# Fitting a helical minibinder to adenylyl-sulfate kinase

This site on adenylyl-sulfate kinase from Negativicutes posed a mixed chemical problem. Helices and a strand present a patch of aliphatic and aromatic side chains, bordered by lysines, amides and exposed backbone. A binder has to cover the greasy part without stripping water from polar groups and leaving them unpaired.

The starting point was a 66-residue helical minibinder, and each trial altered the working design, meaning the best one so far. All structures were predicted, and every effect came from comparing modelled interfaces, with nothing measured.

Target sequence: MEKSTGRLYWITGLSGAGKTTIGTALYEKLRESKNNVVIIDGDKLREAYGDAFGYGDEDRRKGALCNAKIAHILTEQGIDVVCCTISMYDSVRAWNRANNEKYTEIYLKVDMETLMKRDKKGLYSSCAENLVGVTMKMEEPKTPDVLVHNNGQEHVEDIVERILSKAKEGDGKQ

Starting binder sequence: QFTEEEKRPIVYGLLYMIEESAKNPEIKEQLKRLIKLVLNDAPLPEEYKEDYPEAYKEVEEYFDKQ

A model of the two together, with the target as the first chain:
Amino acid sequence: MEKSTGRLYWITGLSGAGKTTIGTALYEKLRESKNNVVIIDGDKLREAYGDAFGYGDEDRRKGALCNAKIAHILTEQGIDVVCCTISMYDSVRAWNRANNEKYTEIYLKVDMETLMKRDKKGLYSSCAENLVGVTMKMEEPKTPDVLVHNNGQEHVEDIVERILSKAKEGDGKQ
Amino acid sequence: QFTEEEKRPIVYGLLYMIEESAKNPEIKEQLKRLIKLVLNDAPLPEEYKEDYPEAYKEVEEYFDKQ
Repeated sequence: MEKSTGRLYWITGLSGAGKTTIGTALYEKLRESKNNVVIIDGDKLREAYGDAFGYGDEDRRKGALCNAKIAHILTEQGIDVVCCTISMYDSVRAWNRANNEKYTEIYLKVDMETLMKRDKKGLYSSCAENLVGVTMKMEEPKTPDVLVHNNGQEHVEDIVERILSKAKEGDGKQ
Repeated sequence: QFTEEEKRPIVYGLLYMIEESAKNPEIKEQLKRLIKLVLNDAPLPEEYKEDYPEAYKEVEEYFDKQ
């Protein structure tokens, strides 16, 4: 019997880019046809690590790699994983692509004007220290499988369908 | 495929996911098995109990039955 891995859906974007909304909708859609699906909230998972990592750029990279490794051990078990993460590191995304047989990378890109309008926690208006994309450097995805300009013009269900369509194109590559 | 320093945050992450997976008993079973694999059959450290008491109990019960 052929061993089947799950698919990793890696959704990245700045704080306020809509990762949770899109990730939850994708997760719910996948659950309509498969029970073996999990969603990972990278912000919550980072909190779960406790004080294992600091909050600087290298510490965030280490945390992002731990997220990637958790996702990978799940996909090895045949579980589809929707991982939402603020972190943007070329090395981590490259690790994902190299180590997951089925990998779909989604970048939710939002301009600064839209982020300021969505800024419910005051993160962008306060110039918070260690904020990715504002006070800390980010390595923006250059070749995501799906690029979404999530400035409020595209419906969530249409974005999810684009992600699923792209993933379906990849299923024939073995 | 992970370092010793990574084991603690990975186990915390898996416990968190067990707490959040109430609707998926099959997923919870897989998560418990993965914790056992990550720990290389060592006992679940007591320090994790305070943060995830329900998940901790479920994992201990799983370990006892395996």

## Target Ala48 and the hydrophobic patch

In trial 1, Y12T was compared with the starting design, and its predicted binding was judged better. Tyr12, on the binder's first helix, had rested against target Ala48, which the smaller threonine only grazed. Elsewhere, binder Asn24 gained a hydrogen bond to the backbone of target Asn35, while binder Tyr16 left target Lys44. The benefit may therefore have come from a shift in how the binder sat. Thr12 was carried forward.

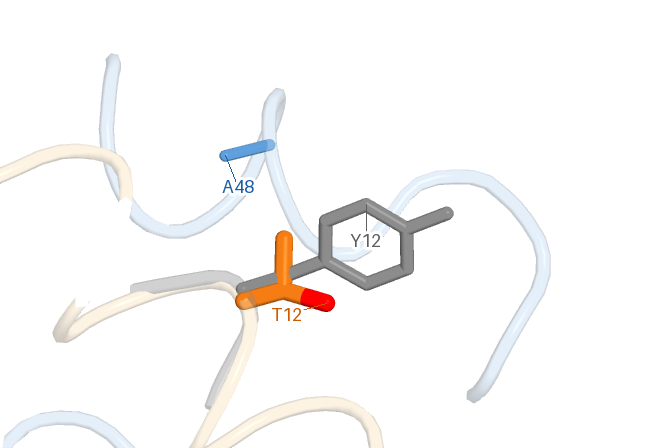
Y12T beside target Ala48, with the old side chain in gray, the new one in orange and the target in blue. The close-ups each come from a single predicted structure, whose polar contacts are dashed; the description keeps to bonds found in a majority of the models.

Trial 2 paired L31F with Y52A and, set against the working design, gave a far weaker predicted binder. On the binder's second helix, Phe31 reached target Val38 and Leu74, where leucine had only brushed Leu74. However, binder loop residue 52 lost its slight contact with target Ala48, and binder Leu14 came off target Ile73. The ring may have propped the surfaces apart, although losing the tyrosine could also have mattered. Neither substitution was kept.

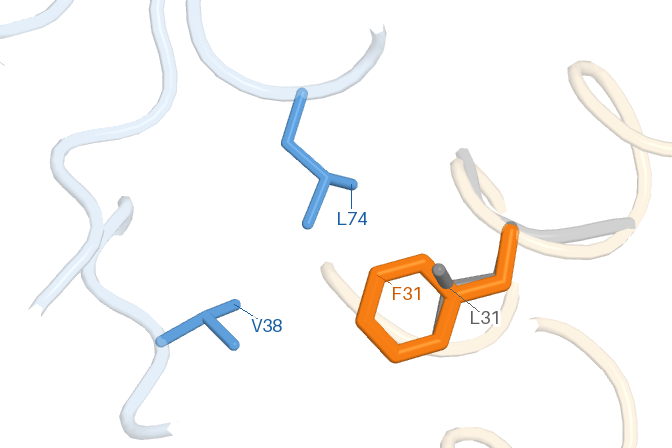
L31F with target Val38 and Leu74.

For I10L, L14A and L34E in trial 3, the takeaway was that modelled binding held about steady. Binder Leu10 covered target Cys66 and Ile70 as isoleucine had, Ala14 no longer reached target Ile73, and Glu34 kept target Ile73 but released Gln77. Binder Arg33 also lost its hydrogen bond to that glutamine. New packing by binder Tyr16, Gln30 and Leu31 may have compensated. The working design stayed unchanged.

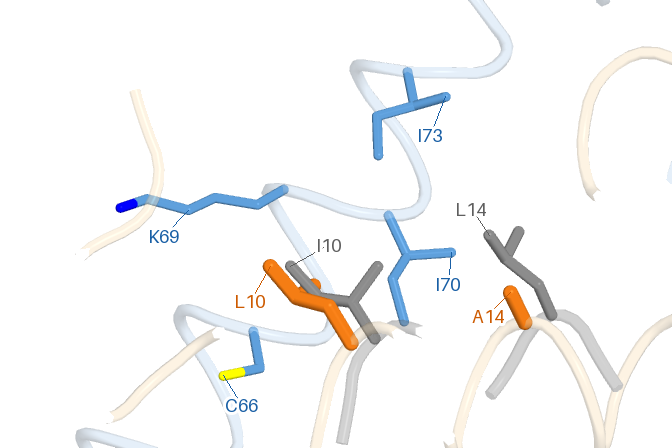
I10L and L14A among target Cys66, Lys69, Ile70 and Ile73.

When M17F and R33E were assessed together in trial 4, predicted binding was judged far worse. Binder Met17 had lain across target Val38, Ile40 and Leu74, and phenylalanine retained only the latter two. Binder Glu33 lacked arginine's hydrogen bond to target Gln77. A flexible methionine plausibly follows this surface better than a rigid ring, but the charge reversal confounded that reading. Both were discarded.

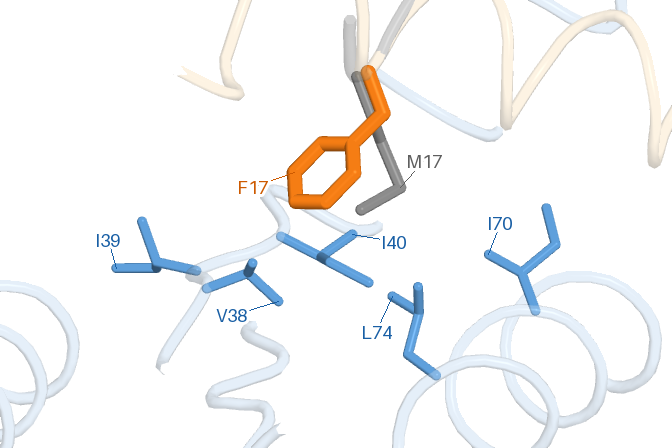
M17F against target Val38, Ile39, Ile40, Ile70 and Leu74.

## The periphery and the first helix

The E19Y and N40G variant of trial 5, set against the working design, was a roughly equivalent binder in the model. Neither binder position, 19 on the first helix or 40 in a loop, held a consistent target contact before or after, which probably explains the indifference. The pair was not adopted.

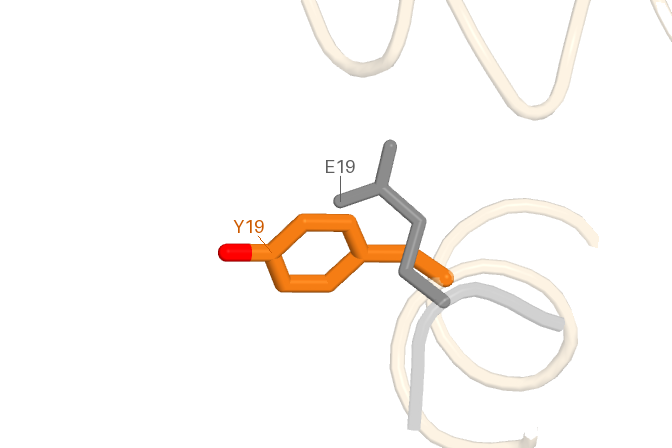
E19Y, with no target residue near enough to be drawn.

The upshot of D51K in trial 6 was that predicted binding improved. Asp51, on the binder's third helix, had made no lasting contact, whereas lysine hydrogen-bonded to the backbone of target Ala48. Lysine has both reach and a donor for a carbonyl oxygen, which aspartate lacks, and that likely accounts for the gain. Lys51 joined the working design.

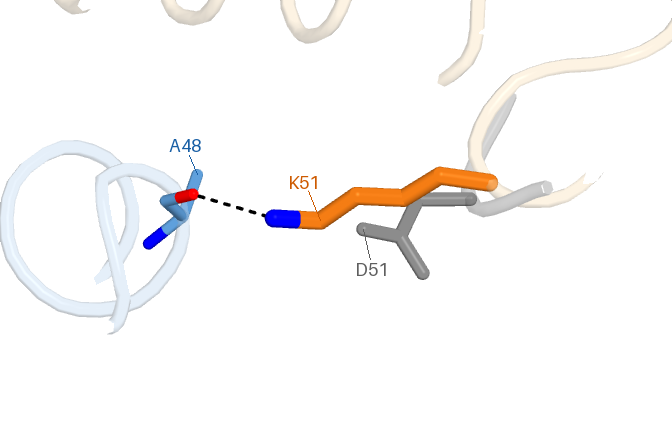
D51K beside target Ala48.

Trial 7 weighed G13I with L14Y against the working design, and computed binding was far worse. Binder Gly13 had sat lightly against target Leu45, Tyr49 and Ile70, with binder Leu14 on target Ile73. The variant could not be placed reliably, so it offered no contacts to interpret. A branched side chain may not fit where glycine allowed a close approach, but the larger tyrosine was also a suspect. Both were dropped.

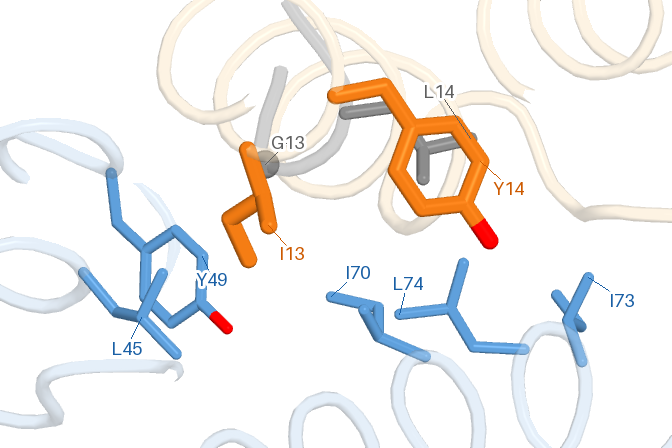
G13I and L14Y with target Leu45, Tyr49, Ile70, Ile73 and Leu74.

## The second helix, from target Asn36 to Gln77

Trial 8 combined T12Y with L34A and gave a stronger predicted binder than the working design. The restored binder Tyr12 only skimmed target Ala48. Binder Leu34 had pressed on target Gln77, whereas alanine lay lightly near Ile73 and Gln77. Binder Gln30 gained a backbone hydrogen bond to that glutamine, and binder Glu6 and Tyr16 picked up target Cys66 and Lys44, respectively, although binder Leu14 left target Ile73. Less bulk at position 34 may have let the helices settle, though this trial could not separate the substitutions. Both were retained.

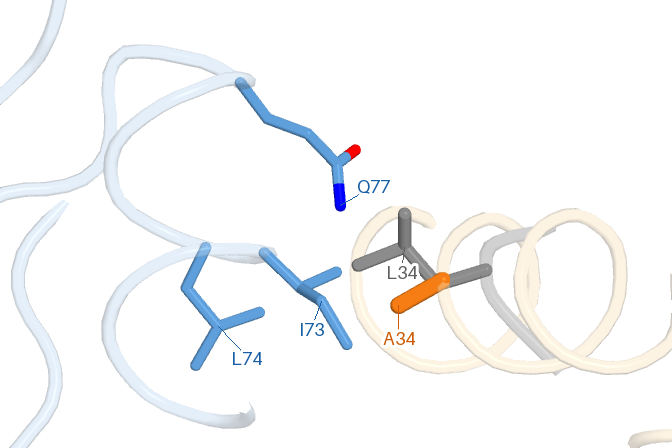
L34A near target Ile73, Leu74 and Gln77.

With Y12F and I27T in trial 9, modelled binding deteriorated. Binder residue 12 remained marginal at target Ala48 with or without its hydroxyl. Binder Ile27 had nestled against target Asn36 and Val38, which the smaller, more polar threonine hardly reached, and binder Pro9 lost target Cys66. Thinner packing at position 27 seemed the likelier cause. Neither change went forward.

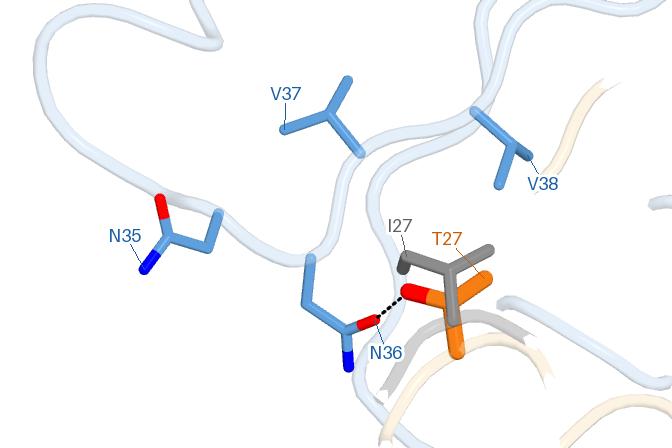
I27T alongside target Asn35, Asn36, Val37 and Val38.

In trial 10, Q30K with N40E was compared with the working design, and predicted binding was judged better. Binder Lys30 preserved glutamine's hydrogen bonds to target Asn36 and Gln77 and its contact with Ile79. It also leaned on target Gln77 and bonded to that residue's backbone, while binder Arg33 gave up its own bond there. Binder Ile10 and Ala34 gained packing on target Lys69 and Ile73, respectively. Lysine suits the free carbonyls at a helix end, although binder Glu40, despite lacking contacts, could have contributed. Both were kept.

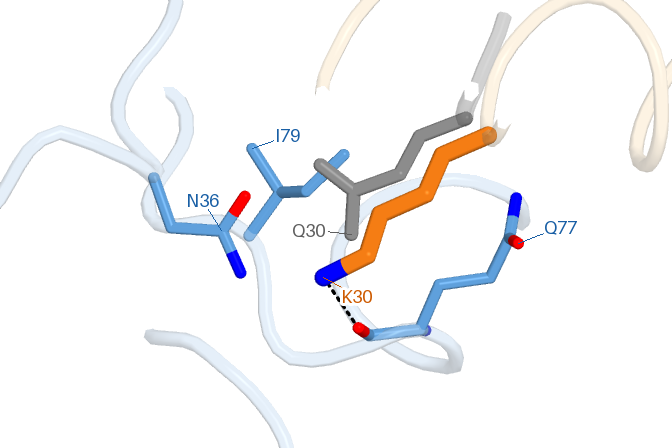
Q30K with target Asn36, Gln77 and Ile79.

The R33K variant of trial 11 was predicted to be about equivalent to the working design. Arginine and lysine at this binder position both merely brushed target Gln77, so little seemed at stake. Binder Ala34 lost its packing on target Ile73 without evident cost. Arg33 remained.

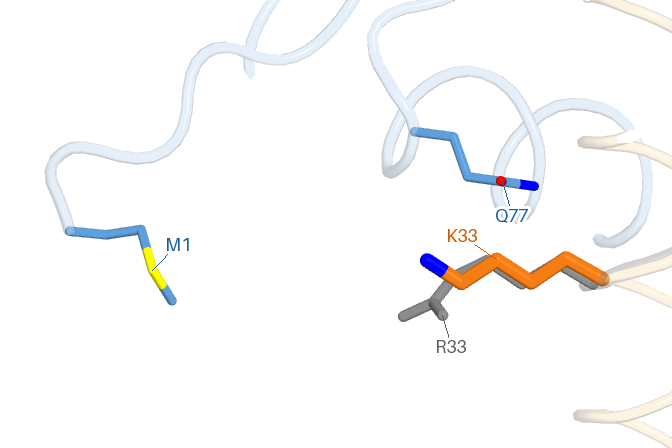
R33K near target Met1 and Gln77.

The takeaway for A34L in trial 12 was that predicted binding deteriorated sharply. Binder Leu34 touched target Ile73 and Gln77, where alanine had engaged only Ile73, and contacts returned at binder Pro9, Leu14 and Arg33. Yet binder Gln1 lost its backbone hydrogen bond to target Lys69, and binder Glu5 and Glu6 lost packing on target Lys62 and Cys66. This single substitution isolated a preference for alanine over leucine, perhaps because extra bulk tilted the binder's N-terminal end away. Ala34 stayed.

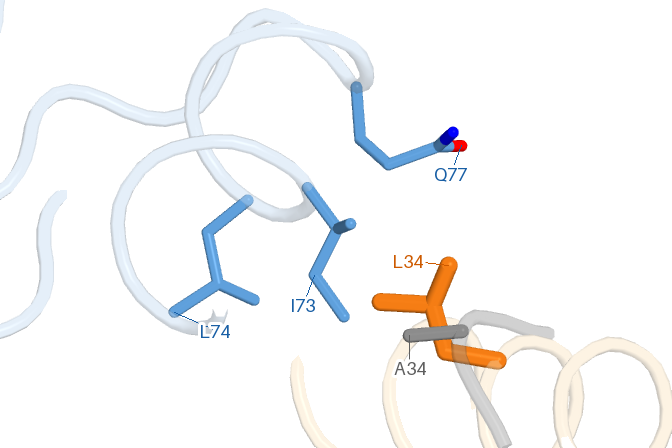
A34L against target Ile73, Leu74 and Gln77.

## The rims around target Lys69 and Val38

Trial 13 tested E6Q with A34Q, and computed binding was judged far worse. Binder Glu6 had lain against target Cys66 and formed a salt bridge with Lys69, which neutral glutamine scarcely touched. Binder Gln34 still met target Ile73, but binder Gln1, Phe2 and Glu5 all lost contacts. Both the missing charge and renewed bulk at position 34 were plausible causes. The pair was rejected.

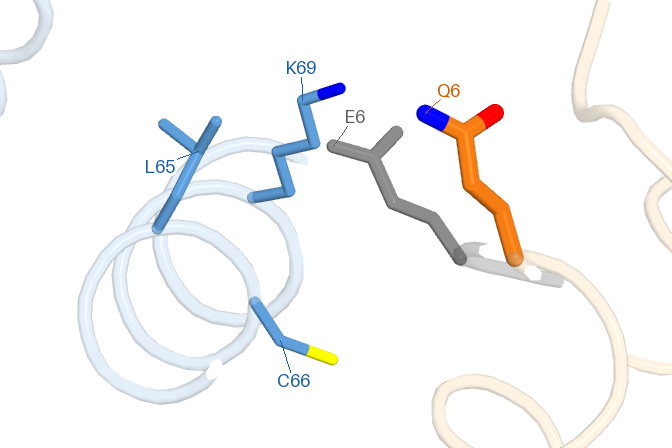
E6Q with target Leu65, Cys66 and Lys69.

The Y16W, I27H and K51Q variant of trial 14, set against the working design, was a far weaker predicted binder. Binder Trp16 covered target Lys44, Leu45 and Ala48 as tyrosine had. Binder His27 traded packing on target Asn36 and Ile79 for hydrogen bonds to the backbone of Asn35 and Val37. Binder Gln51 lost lysine's bonds to the backbone of target Glu47 and Ala48, and binder Met17 slipped off target Val38. The new bonds apparently did not repay these losses, and none of the substitutions was kept.

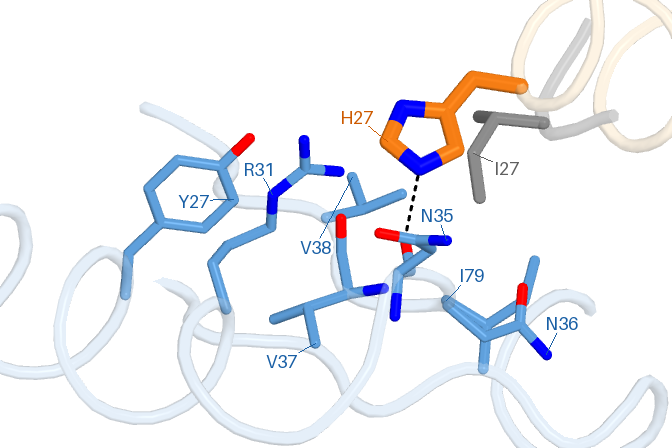
I27H among target residues including Asn35, Asn36, Val37, Val38 and Ile79.

For S21N, R33K and K36Y in trial 15, predicted binding improved. Binder Asn21, on the first helix, just reached target Val38, which serine had not, and binder Lys33 now rested on target Gln77. Binder position 36 stayed out of contact, while binder Asn24 lost its bond to target Asn35. Since R33K alone had been neutral, the gain presumably needed at least one of its partners, but the contacts did not explain it well. All three were carried forward.

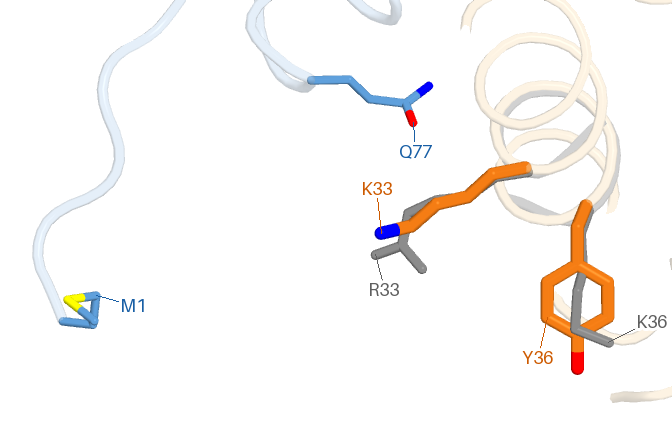
R33K and K36Y with target Met1 and Gln77.

In trial 16, F2D with E6I was compared with the working design, and modelled binding was judged worse. Phe2, in the binder's opening loop, had covered target Lys69 and Ile73, and aspartate held neither. Binder Ile6 could not form the salt bridge to target Lys69 and only grazed Phe53. Binder Glu5 also lost its salt bridge to target Lys62. Moving the negative charge along the chain apparently could not replace the original arrangement, and both substitutions were discarded.

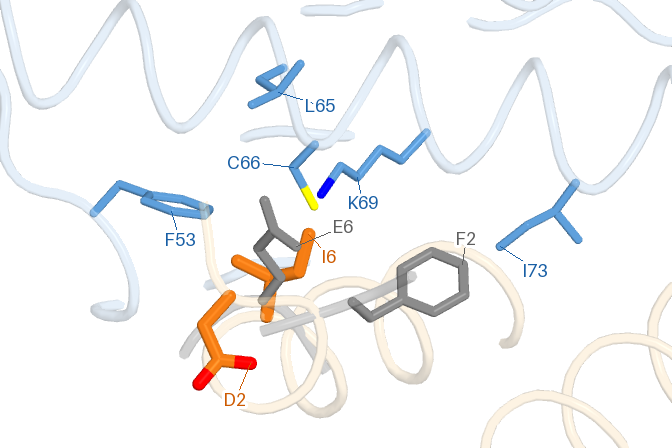
E6I and F2D with target Phe53, Leu65, Cys66, Lys69 and Ile73.

## The whole interface

The best design came from trial 15 and carried S21N, Q30K, R33K, L34A, K36Y, N40E and D51K, with position 12 back at tyrosine. Its predicted binding was far better than that of the start, and its interface was modelled with confidence.

Final binder sequence: QFTEEEKRPIVYGLLYMIEENAKNPEIKEKLKKAIYLVLEDAPLPEEYKEKYPEAYKEVEEYFDKQ

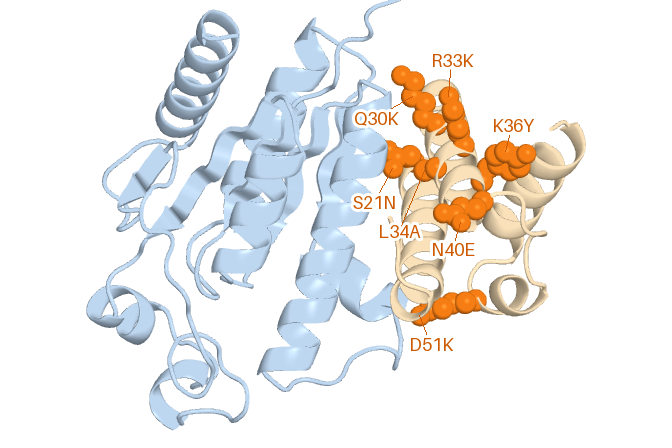
The final complex, with the target in pale blue, the binder in pale orange and side chains that differ from the start as orange spheres.

The predictions favored a nonpolar center built from binder Pro9, Ile10, Tyr16, Met17, Ile27 and Leu31, with a small alanine at position 34 facing target Ile73. At one rim they favored binder Phe2 together with acidic Glu5 and Glu6, which paired with target Lys62 and Lys69. At the other edges they favored long, positive hydrogen-bond donors, with binder Lys30 and Lys51 reaching the target backbone at Gln77 and at Glu47 and Ala48, respectively.

The clearest thing to avoid was leucine at binder position 34. Combined substitutions also argued, less directly, against added bulk at binder positions 13, 14, 17 and 31, polar replacements for Ile27, and removing the ring at position 2 or the charge at position 6. In these models, extra local contacts were often a poor trade when other parts of the interface loosened.